# Reading a minibinder interface, substitution by substitution

The target was the Rx N-terminal domain-containing protein from Solanoideae.

Target sequence: MAYGAITCLMRTIHQSMELTGCDLQPFYEKLECLRAILEKPWKATDDVEALTSLEAEITELAYSAEDMIDLVSSKVFIAQNVEERSRSMWELLFVLEQALECIDSTMKQWMATSYRMKDLKVQTYLLPVYLNML

Starting minibinder sequence: SAEGEAFERLVEVGAKYGMTREAAERLRASVKRVVAENPDDMERVKELGFLLLIEAVKAIPGLSEAQKERAVNATANSVVSIIRNLFRQL

Modelled complex:
Amino acid sequence: MAYGAITCLMRTIHQSMELTGCDLQPFYEKLECLRAILEKPWKATDDVEALTSLEAEITELAYSAEDMIDLVSSKVFIAQNVEERSRSMWELLFVLEQALECIDSTMKQWMATSYRMKDLKVQTYLLPVYLNML
Amino acid sequence: SAEGEAFERLVEVGAKYGMTREAAERLRASVKRVVAENPDDMERVKELGFLLLIEAVKAIPGLSEAQKERAVNATANSVVSIIRNLFRQL
Repeated sequence: MAYGAITCLMRTIHQSMELTGCDLQPFYEKLECLRAILEKPWKATDDVEALTSLEAEITELAYSAEDMIDLVSSKVFIAQNVEERSRSMWELLFVLEQALECIDSTMKQWMATSYRMKDLKVQTYLLPVYLNML
Repeated sequence: SAEGEAFERLVEVGAKYGMTREAAERLRASVKRVVAENPDDMERVKELGFLLLIEAVKAIPGLSEAQKERAVNATANSVVSIIRNLFRQL
């Protein structure tokens, strides 16, 4: 569910790069790292209700982000002059920063819920990989 | 800090177009002022931030109009990050 939603968002960002010519690769790569975190298998001791709720929130944030990115990417594409294009690209970056911030915040809650007190070694490993993506 | 990391990215990318670290510092200071003066108005900060970036790029000597556009687009990500991180600190 959340894994697939992030995958769709990553595809939308890739398509936006092709349409607008903006370098959105850092956002794509950050999402790729966040998606990888969701590959952790659930254990019998996991709080299934809490994890399911957080994944639903990530899913909703990803779909909402896609809609906003599509809208603003079309503004970049149809811009009639340099100033209009630059302004729309500026707006696109704000949309992406906002979206990734919300998803990242919710993902941190997912990680805390999934890795709480049970596997500090896994948290130590995954967090540095995430921080070193860029 | 996240804002400081975004600033260092601005310096690195801006240098490719001739933006000095001093010019990047002036842009950073102006952005901080705009955020501080408009703490509840992200839309106003977004508009003023764009204009500040445009003026900073215009101040770089020797750029063609096409190079100015590329410089704006190349540095915009870092400036957006600075603004977003400053709001997070509020």

All structures and binding outcomes described here were computed, and none was measured in an assay.

## Round 1: A74L

The binder's Ala74, in helix 4, had no consistent contact with the target. Relative to the starting design, A74L made an equivalent predicted binder. Leucine found no partner either, so its extra hydrophobic surface probably went unused. The starting sequence remained the working design.

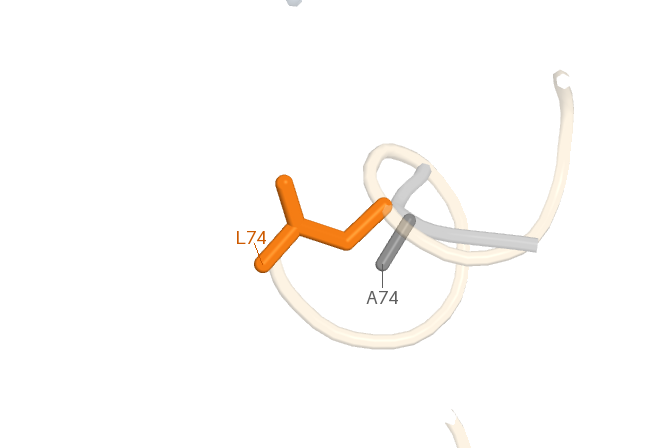
A74L, with the old side chain in gray and the new in orange; target residues, blue in these close-ups, were too distant to draw here. Dashes in these pictures mark polar contacts in a single prediction; the text goes by what most predictions agree on, which may be fewer bonds.

## Round 2: A2G

Ala2, at the start of the binder's helix 1, also lacked a regular target partner. Predicted binding after A2G was essentially unchanged. Glycine added no contact, and removing a methyl group so near the chain's end presumably mattered little. Alanine was kept.

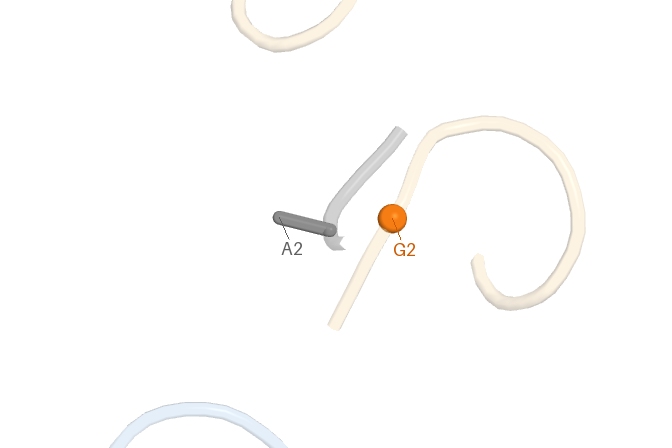
A2G, with no target residue near enough to be shown.

## Round 3: I83A

I83A shortened a helix 4 side chain that rested against the target's Trp90 and Phe94. Judged against the working design, the variant's modelled hold on the target was far looser. It could not be placed reliably on the target, so its contacts were uncertain. Alanine probably left a gap where isoleucine had covered the aromatic rings, and it was discarded.

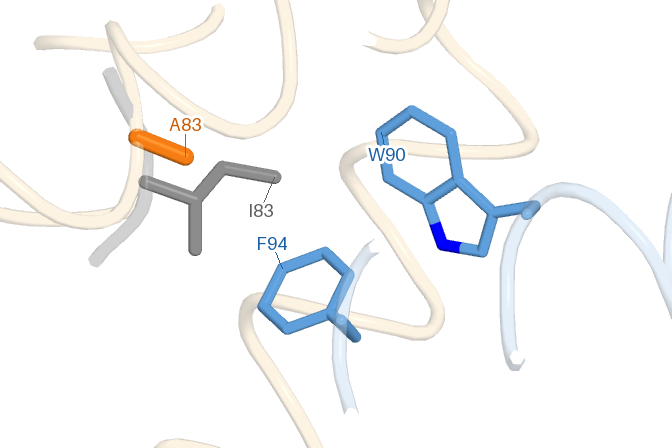
I83A beside the target's Trp90 and Phe94.

## Round 4: R84M

The binder's Arg84, in helix 4, lay against the target's Phe94, Glu97 and Gln98, with a hydrogen bond to Gln98 and a salt bridge to Glu101. R84M was predicted to strengthen the complex, and it entered the working design.

Methionine gave up both polar bonds but kept the packing, while the binder's Arg88 gained a salt bridge to target Glu97. A flexible, nonpolar side chain may have suited the surface of Phe94 better, leaving the neighboring arginine to pair with the acidic residues.

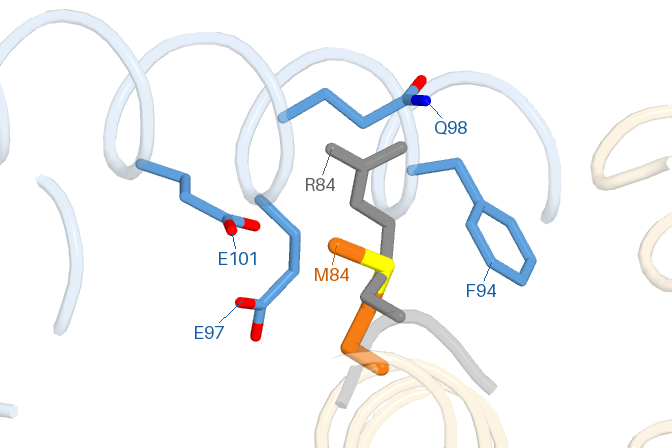
R84M among the target's Phe94, Glu97, Gln98 and Glu101.

## Round 5: F50L

Phe50, in the binder's helix 3, covered the target's Ser86, Arg87 and Trp90. Introducing F50L brought a decline in computed binding. Leucine still reached Arg87 and Trp90 but lost Ser86, suggesting that the broad, flat ring filled this site more completely. Phenylalanine stayed.

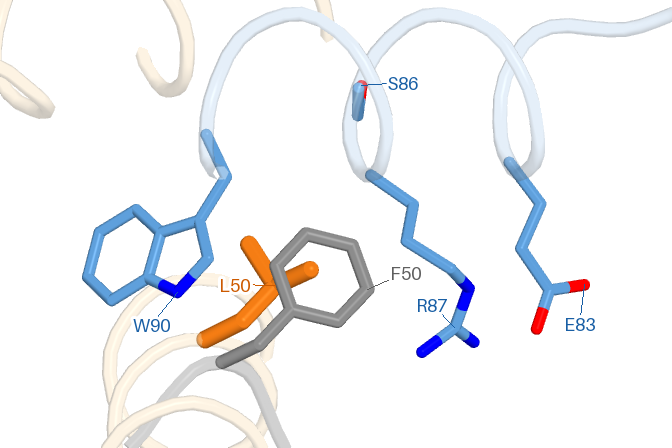
F50L with the target's Glu83, Ser86, Arg87 and Trp90.

## Round 6: N77F

The binder's Asn77, in helix 4, only grazed the target's Asp23, Phe27 and Leu93. With N77F, predicted binding came out stronger than for the working design, and the substitution was carried forward alongside R84M.

The new ring settled against target Leu24, Leu93 and Glu97, probably burying hydrophobic surface that the small, polar asparagine had left open. Elsewhere, binder Arg9 gained a salt bridge to target Asp23 and contact with Pro26, and binder Asn73 formed a hydrogen bond to the backbone of target Thr20. Binder Arg88 lost its salt bridge to target Glu101.

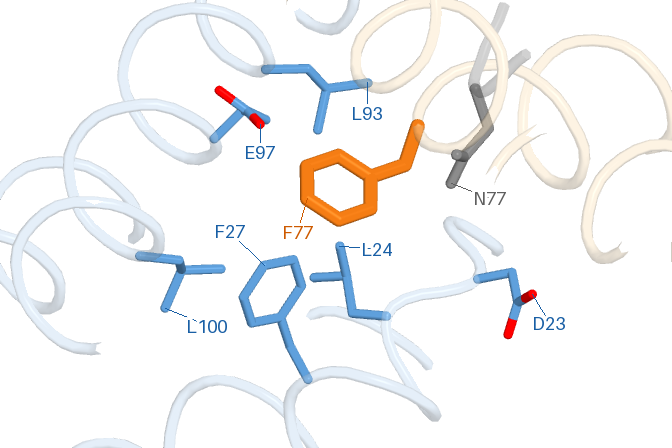
N77F amid the target's Asp23, Leu24, Phe27, Leu93, Glu97 and Leu100.

## Round 7: F87Y

F87Y added a hydroxyl to a helix 4 ring that had no lasting target contact. Relative to the working design, the variant was predicted to be an equivalent binder. Tyrosine did not engage the target either, and the loss of binder Arg88's hydrogen bond to target Gln98 carried no evident cost. Phenylalanine was retained.

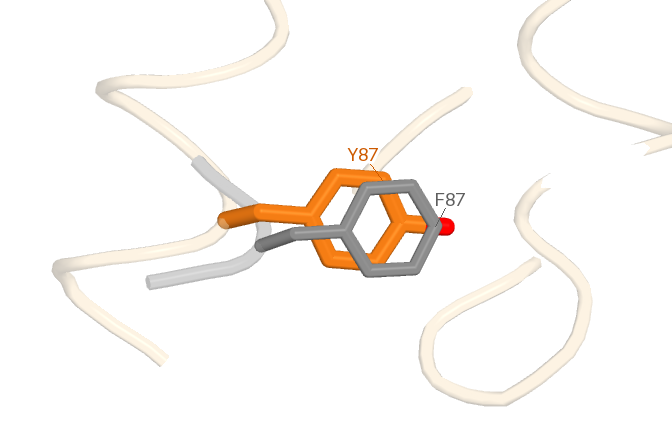
F87Y, with no target residue within drawing distance.

## Round 8: I54L

Ile54, in the binder's helix 3, made no persistent contact with the target. Computed binding after I54L was reduced, so isoleucine stayed.

Leucine brushed target Glu83. Binder Phe77, Met84 and Arg88 gained interactions with target Pro26, Gln98 and Glu101, respectively, but binder Arg9 and Asn73 lost those acquired in round 6. Moving the side chain's branch point may have altered how the binder's helices sat together.

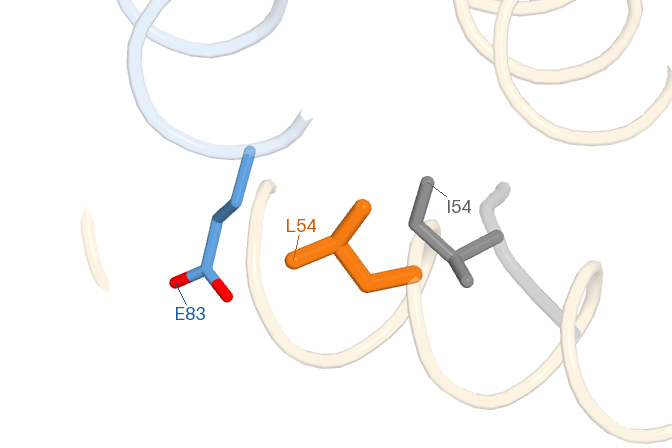
I54L near the target's Glu83.

## Round 9: A74P

In the working design, Ala74 of helix 4 now lightly touched the target's Gly21 and Asp23. Judged against that design, the A74P variant's predicted hold was far looser, and it was dropped. No dependable bound arrangement emerged. Since leucine had been tolerated here, the likely cause was proline's backbone, which lacks the amide hydrogen a helix uses for hydrogen bonding.

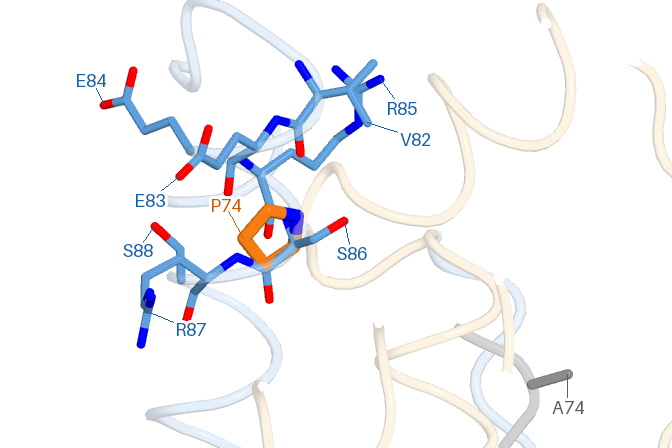
The A74P variant laid onto the earlier design's pose, with target residues Val82 through Ser88.

## Round 10: K46I

The binder's Lys46, in helix 3, made a backbone hydrogen bond to target Trp90 and leaned on Phe94. Introducing K46I gave a decline in predicted binding, and lysine was kept.

Isoleucine preserved both interactions, so the local contacts did not explain the result. Farther away, binder Arg88 regained its salt bridge to target Glu101, while binder Arg9 and Asn73 lost their round 6 contacts.

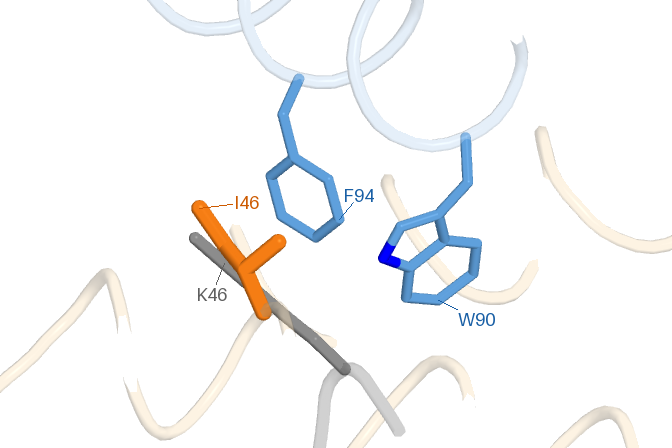
K46I next to the target's Trp90 and Phe94.

## Round 11: E47D

Glu47, in the binder's helix 3, formed a salt bridge with target Arg87. Shortening it through E47D produced a decline in modelled binding. Aspartate kept the bridge, although binder Arg88 lost its hydrogen bond to target Gln98. That bond had vanished without penalty in round 7, so the cause remained unclear. The substitution was set aside.

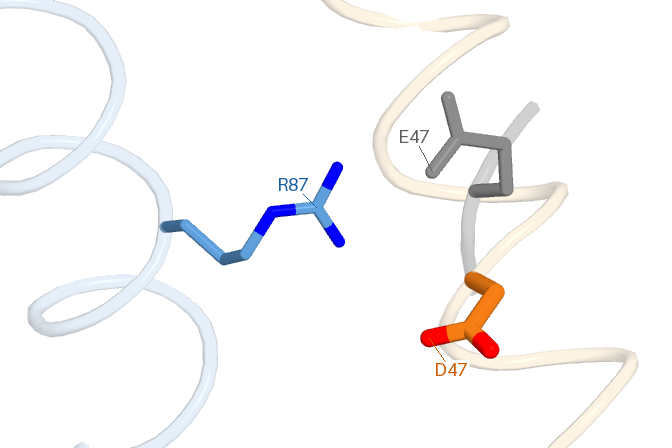
E47D with the target's Arg87.

## Round 12: I83L

I83L placed an isomer at the helix 4 position that contacted target Trp90 and Phe94. Predicted binding came out weaker than for the working design, which kept isoleucine.

Leucine held Phe94 but lost Trp90. Binder Arg9 also let go of target Asp23 and Pro26, and binder Phe77 of target Leu24. Together with I83A, this suggested that the site needed isoleucine's shape as well as its bulk.

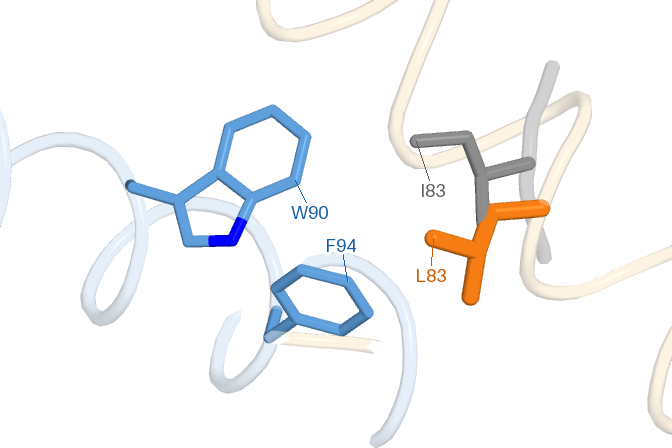
I83L alongside the target's Trp90 and Phe94.

## Round 13: V79T

The binder's Val79, in helix 4, sat against target Trp90. Relative to the working design, V79T made a poorer predicted binder and was not adopted.

Threonine still touched Trp90, and binder Phe77 reached target Pro26, but the round 6 contacts of binder Arg9 and Asn73 disappeared. Threonine resembles valine in shape, so the cost may have come from burying a hydroxyl in nonpolar surroundings.

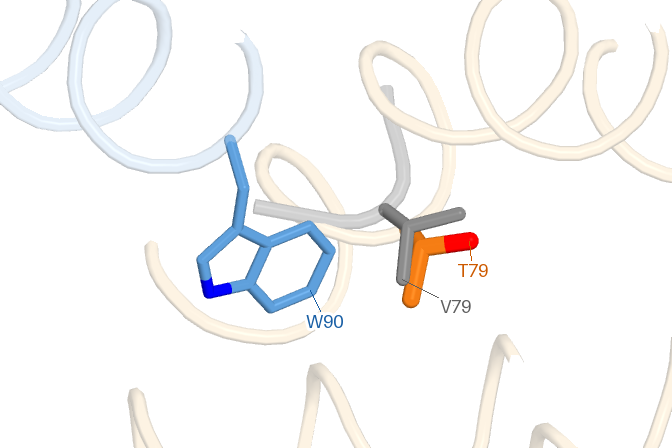
V79T beside the target's Trp90.

## Round 14: L53P

Leu53, in the binder's helix 3, also pressed against target Trp90. Modelled binding after L53P was reduced, and leucine remained.

Proline scarcely reached the ring. Binder Phe77 gained target Pro26, but the salt bridges to target Asp23 and Arg87 and the hydrogen bond to Thr20 were lost. Reduced packing and a distorted helix could both have contributed.

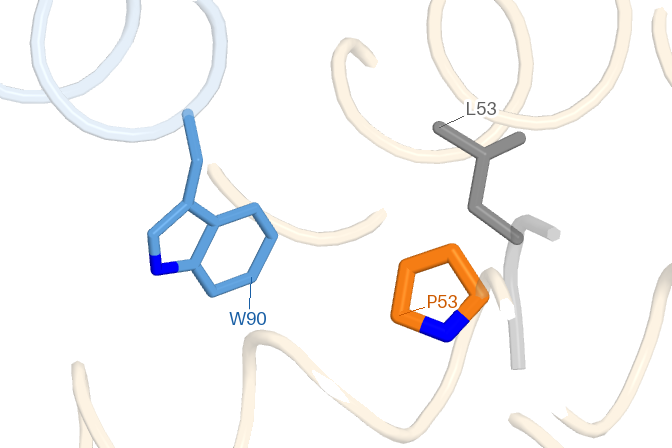
L53P and the target's Trp90.

## Round 15: R88N

Arg88, near the end of the binder's helix 4, formed a salt bridge with target Glu97, hydrogen-bonded to Gln98 and lay against Glu101. Judged against the working design, the R88N variant's computed hold was much looser, so arginine stayed.

Asparagine managed only a hydrogen bond to Glu101. Binder Ser81 gained one to target Glu97, while binder Phe77 lost target Leu24. A short, neutral amide apparently could not replace a long cation at this acidic patch.

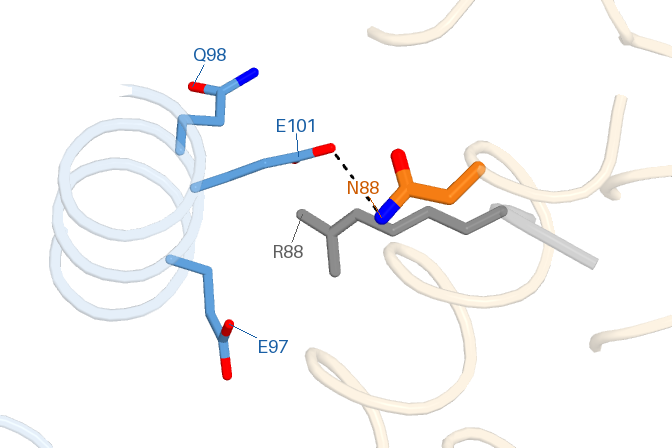
R88N with the target's Glu97, Gln98 and Glu101.

## Round 16: A76L

The binder's Ala76, in helix 4, touched target Trp90. A76L was predicted to leave the strength of the complex about unchanged, and it was not carried forward.

Leucine contacted both Met89 and Trp90 on the target. Binder Lys46 and Asn73 gained hydrogen bonds to target Gln98 and Ser86, and binder Phe77 replaced Arg9 against target Pro26. However, the salt bridges from binder Arg9 and Glu69 to target Asp23 and Arg85 broke. The gains and losses plausibly cancelled.

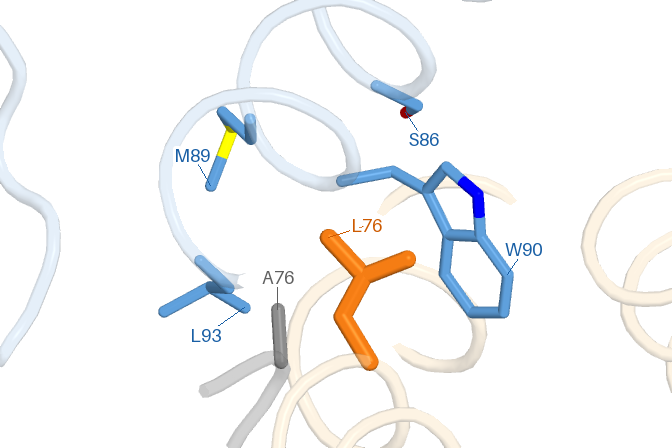
A76L among the target's Ser86, Met89, Trp90 and Leu93.

## Round 17: R88Q

R88Q put glutamine where the binder's arginine engaged target Glu97, Gln98 and Glu101. Introducing it led to a decline in predicted binding, and arginine was again retained.

Like asparagine, glutamine only hydrogen-bonded to Glu101. Binder Phe77 gained target Pro26, while binder Arg9 and Asn73 lost their round 6 contacts. Extra length may have softened the penalty, but the results for both amides pointed to a need for positive charge.

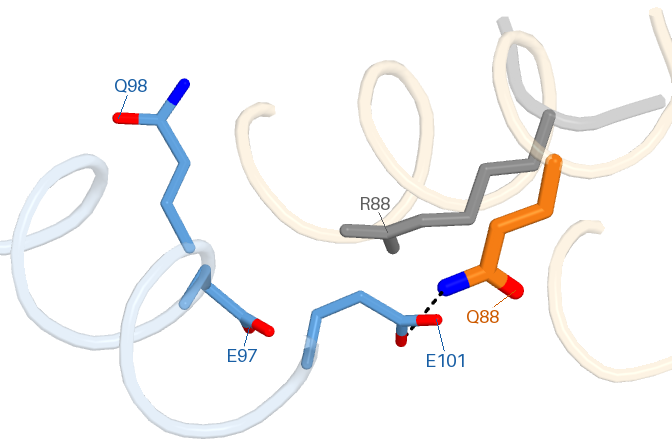
R88Q near the target's Glu97, Gln98 and Glu101.

## Round 18: V80R

Val80, in the binder's helix 4, nestled among target Trp90, Leu93, Phe94 and Glu97. With V80R, computed binding came out far weaker than for the working design, and valine was kept.

Arginine formed a salt bridge with Glu97 and still touched Leu93 and Phe94, but lost Trp90. Binder Phe77 traded target Leu24 and Glu97 for Pro26, and binder Ile83 lost target Phe94. The bulky, charged residue probably disrupted more hydrophobic packing than its salt bridge could repay.

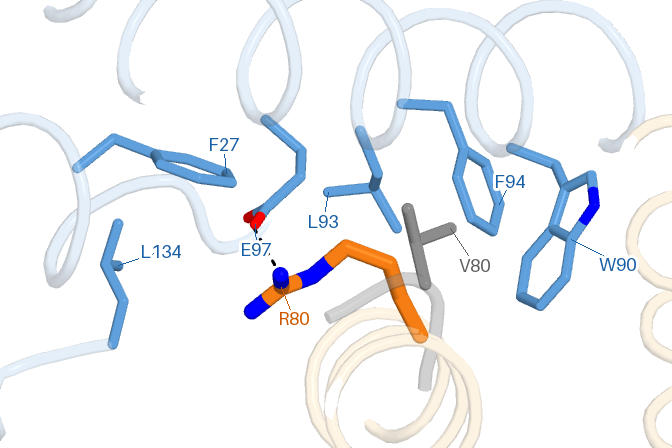
V80R amid the target's Phe27, Trp90, Leu93, Phe94, Glu97 and Leu134.

## Round 19: E47V

E47V removed the helix 3 carboxylate that paired with target Arg87. Relative to the working design, it made an equivalent predicted binder and was not adopted. Valine had no regular target partner, which suggested that the salt bridge was dispensable. The earlier E47D penalty may therefore have reflected something particular to aspartate, such as its geometry within a helix.

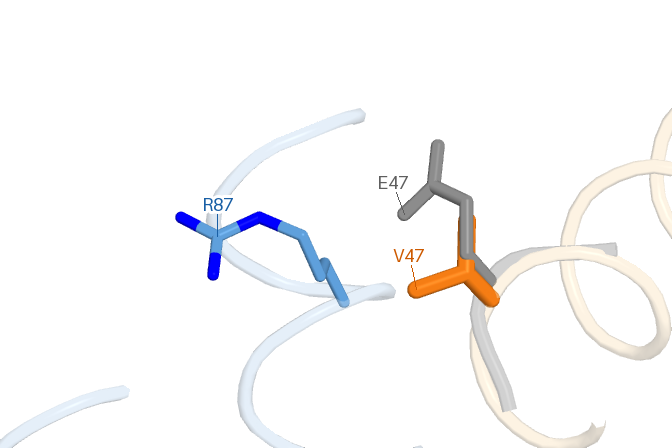
E47V beside the target's Arg87.

## The final design

The best design combined R84M and N77F, and its predicted binding was far better than that of the starting design.

Final sequence: SAEGEAFERLVEVGAKYGMTREAAERLRASVKRVVAENPDDMERVKELGFLLLIEAVKAIPGLSEAQKERAVNATAFSVVSIIMNLFRQL

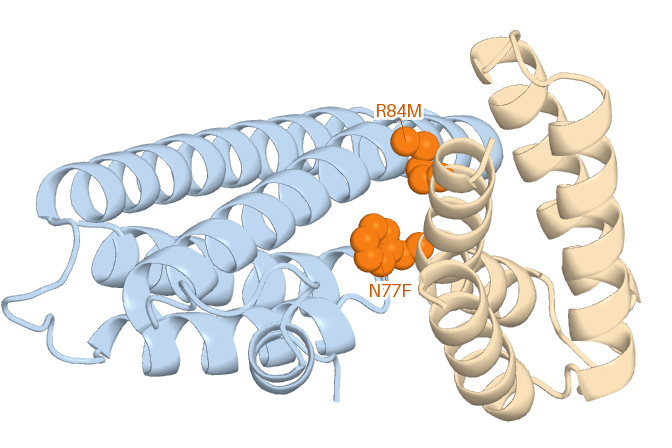
The whole final complex, with the target in pale blue, the binder in pale orange and the substituted Phe77 and Met84 side chains as orange spheres.

## What this target wants from a binder

The predictions favored a closely fitted hydrophobic face, built from helices 3 and 4, around the target's Trp90, Leu93 and Phe94. On the binder, that meant an aromatic ring at position 50, leucine at 53, compact nonpolar valines at 79 and 80, and isoleucine at 83. Phenylalanine at 77 extended this face toward target Leu24, and methionine was preferred to arginine at 84.

At the rim, they favored a long, positive side chain at binder position 88, facing target Glu97 and Glu101, and lysine over isoleucine at binder position 46. Position 47 accepted glutamate or valine, but fared worse with aspartate.

The changes to avoid in the binder, by these predictions, were prolines within the contacting helices, smaller or more polar residues around target Trp90, and loss of the charge at 88. Even swapping isoleucine for leucine at 54 or 83 was unfavorable, while mild substitutions away from the interface offered no gain.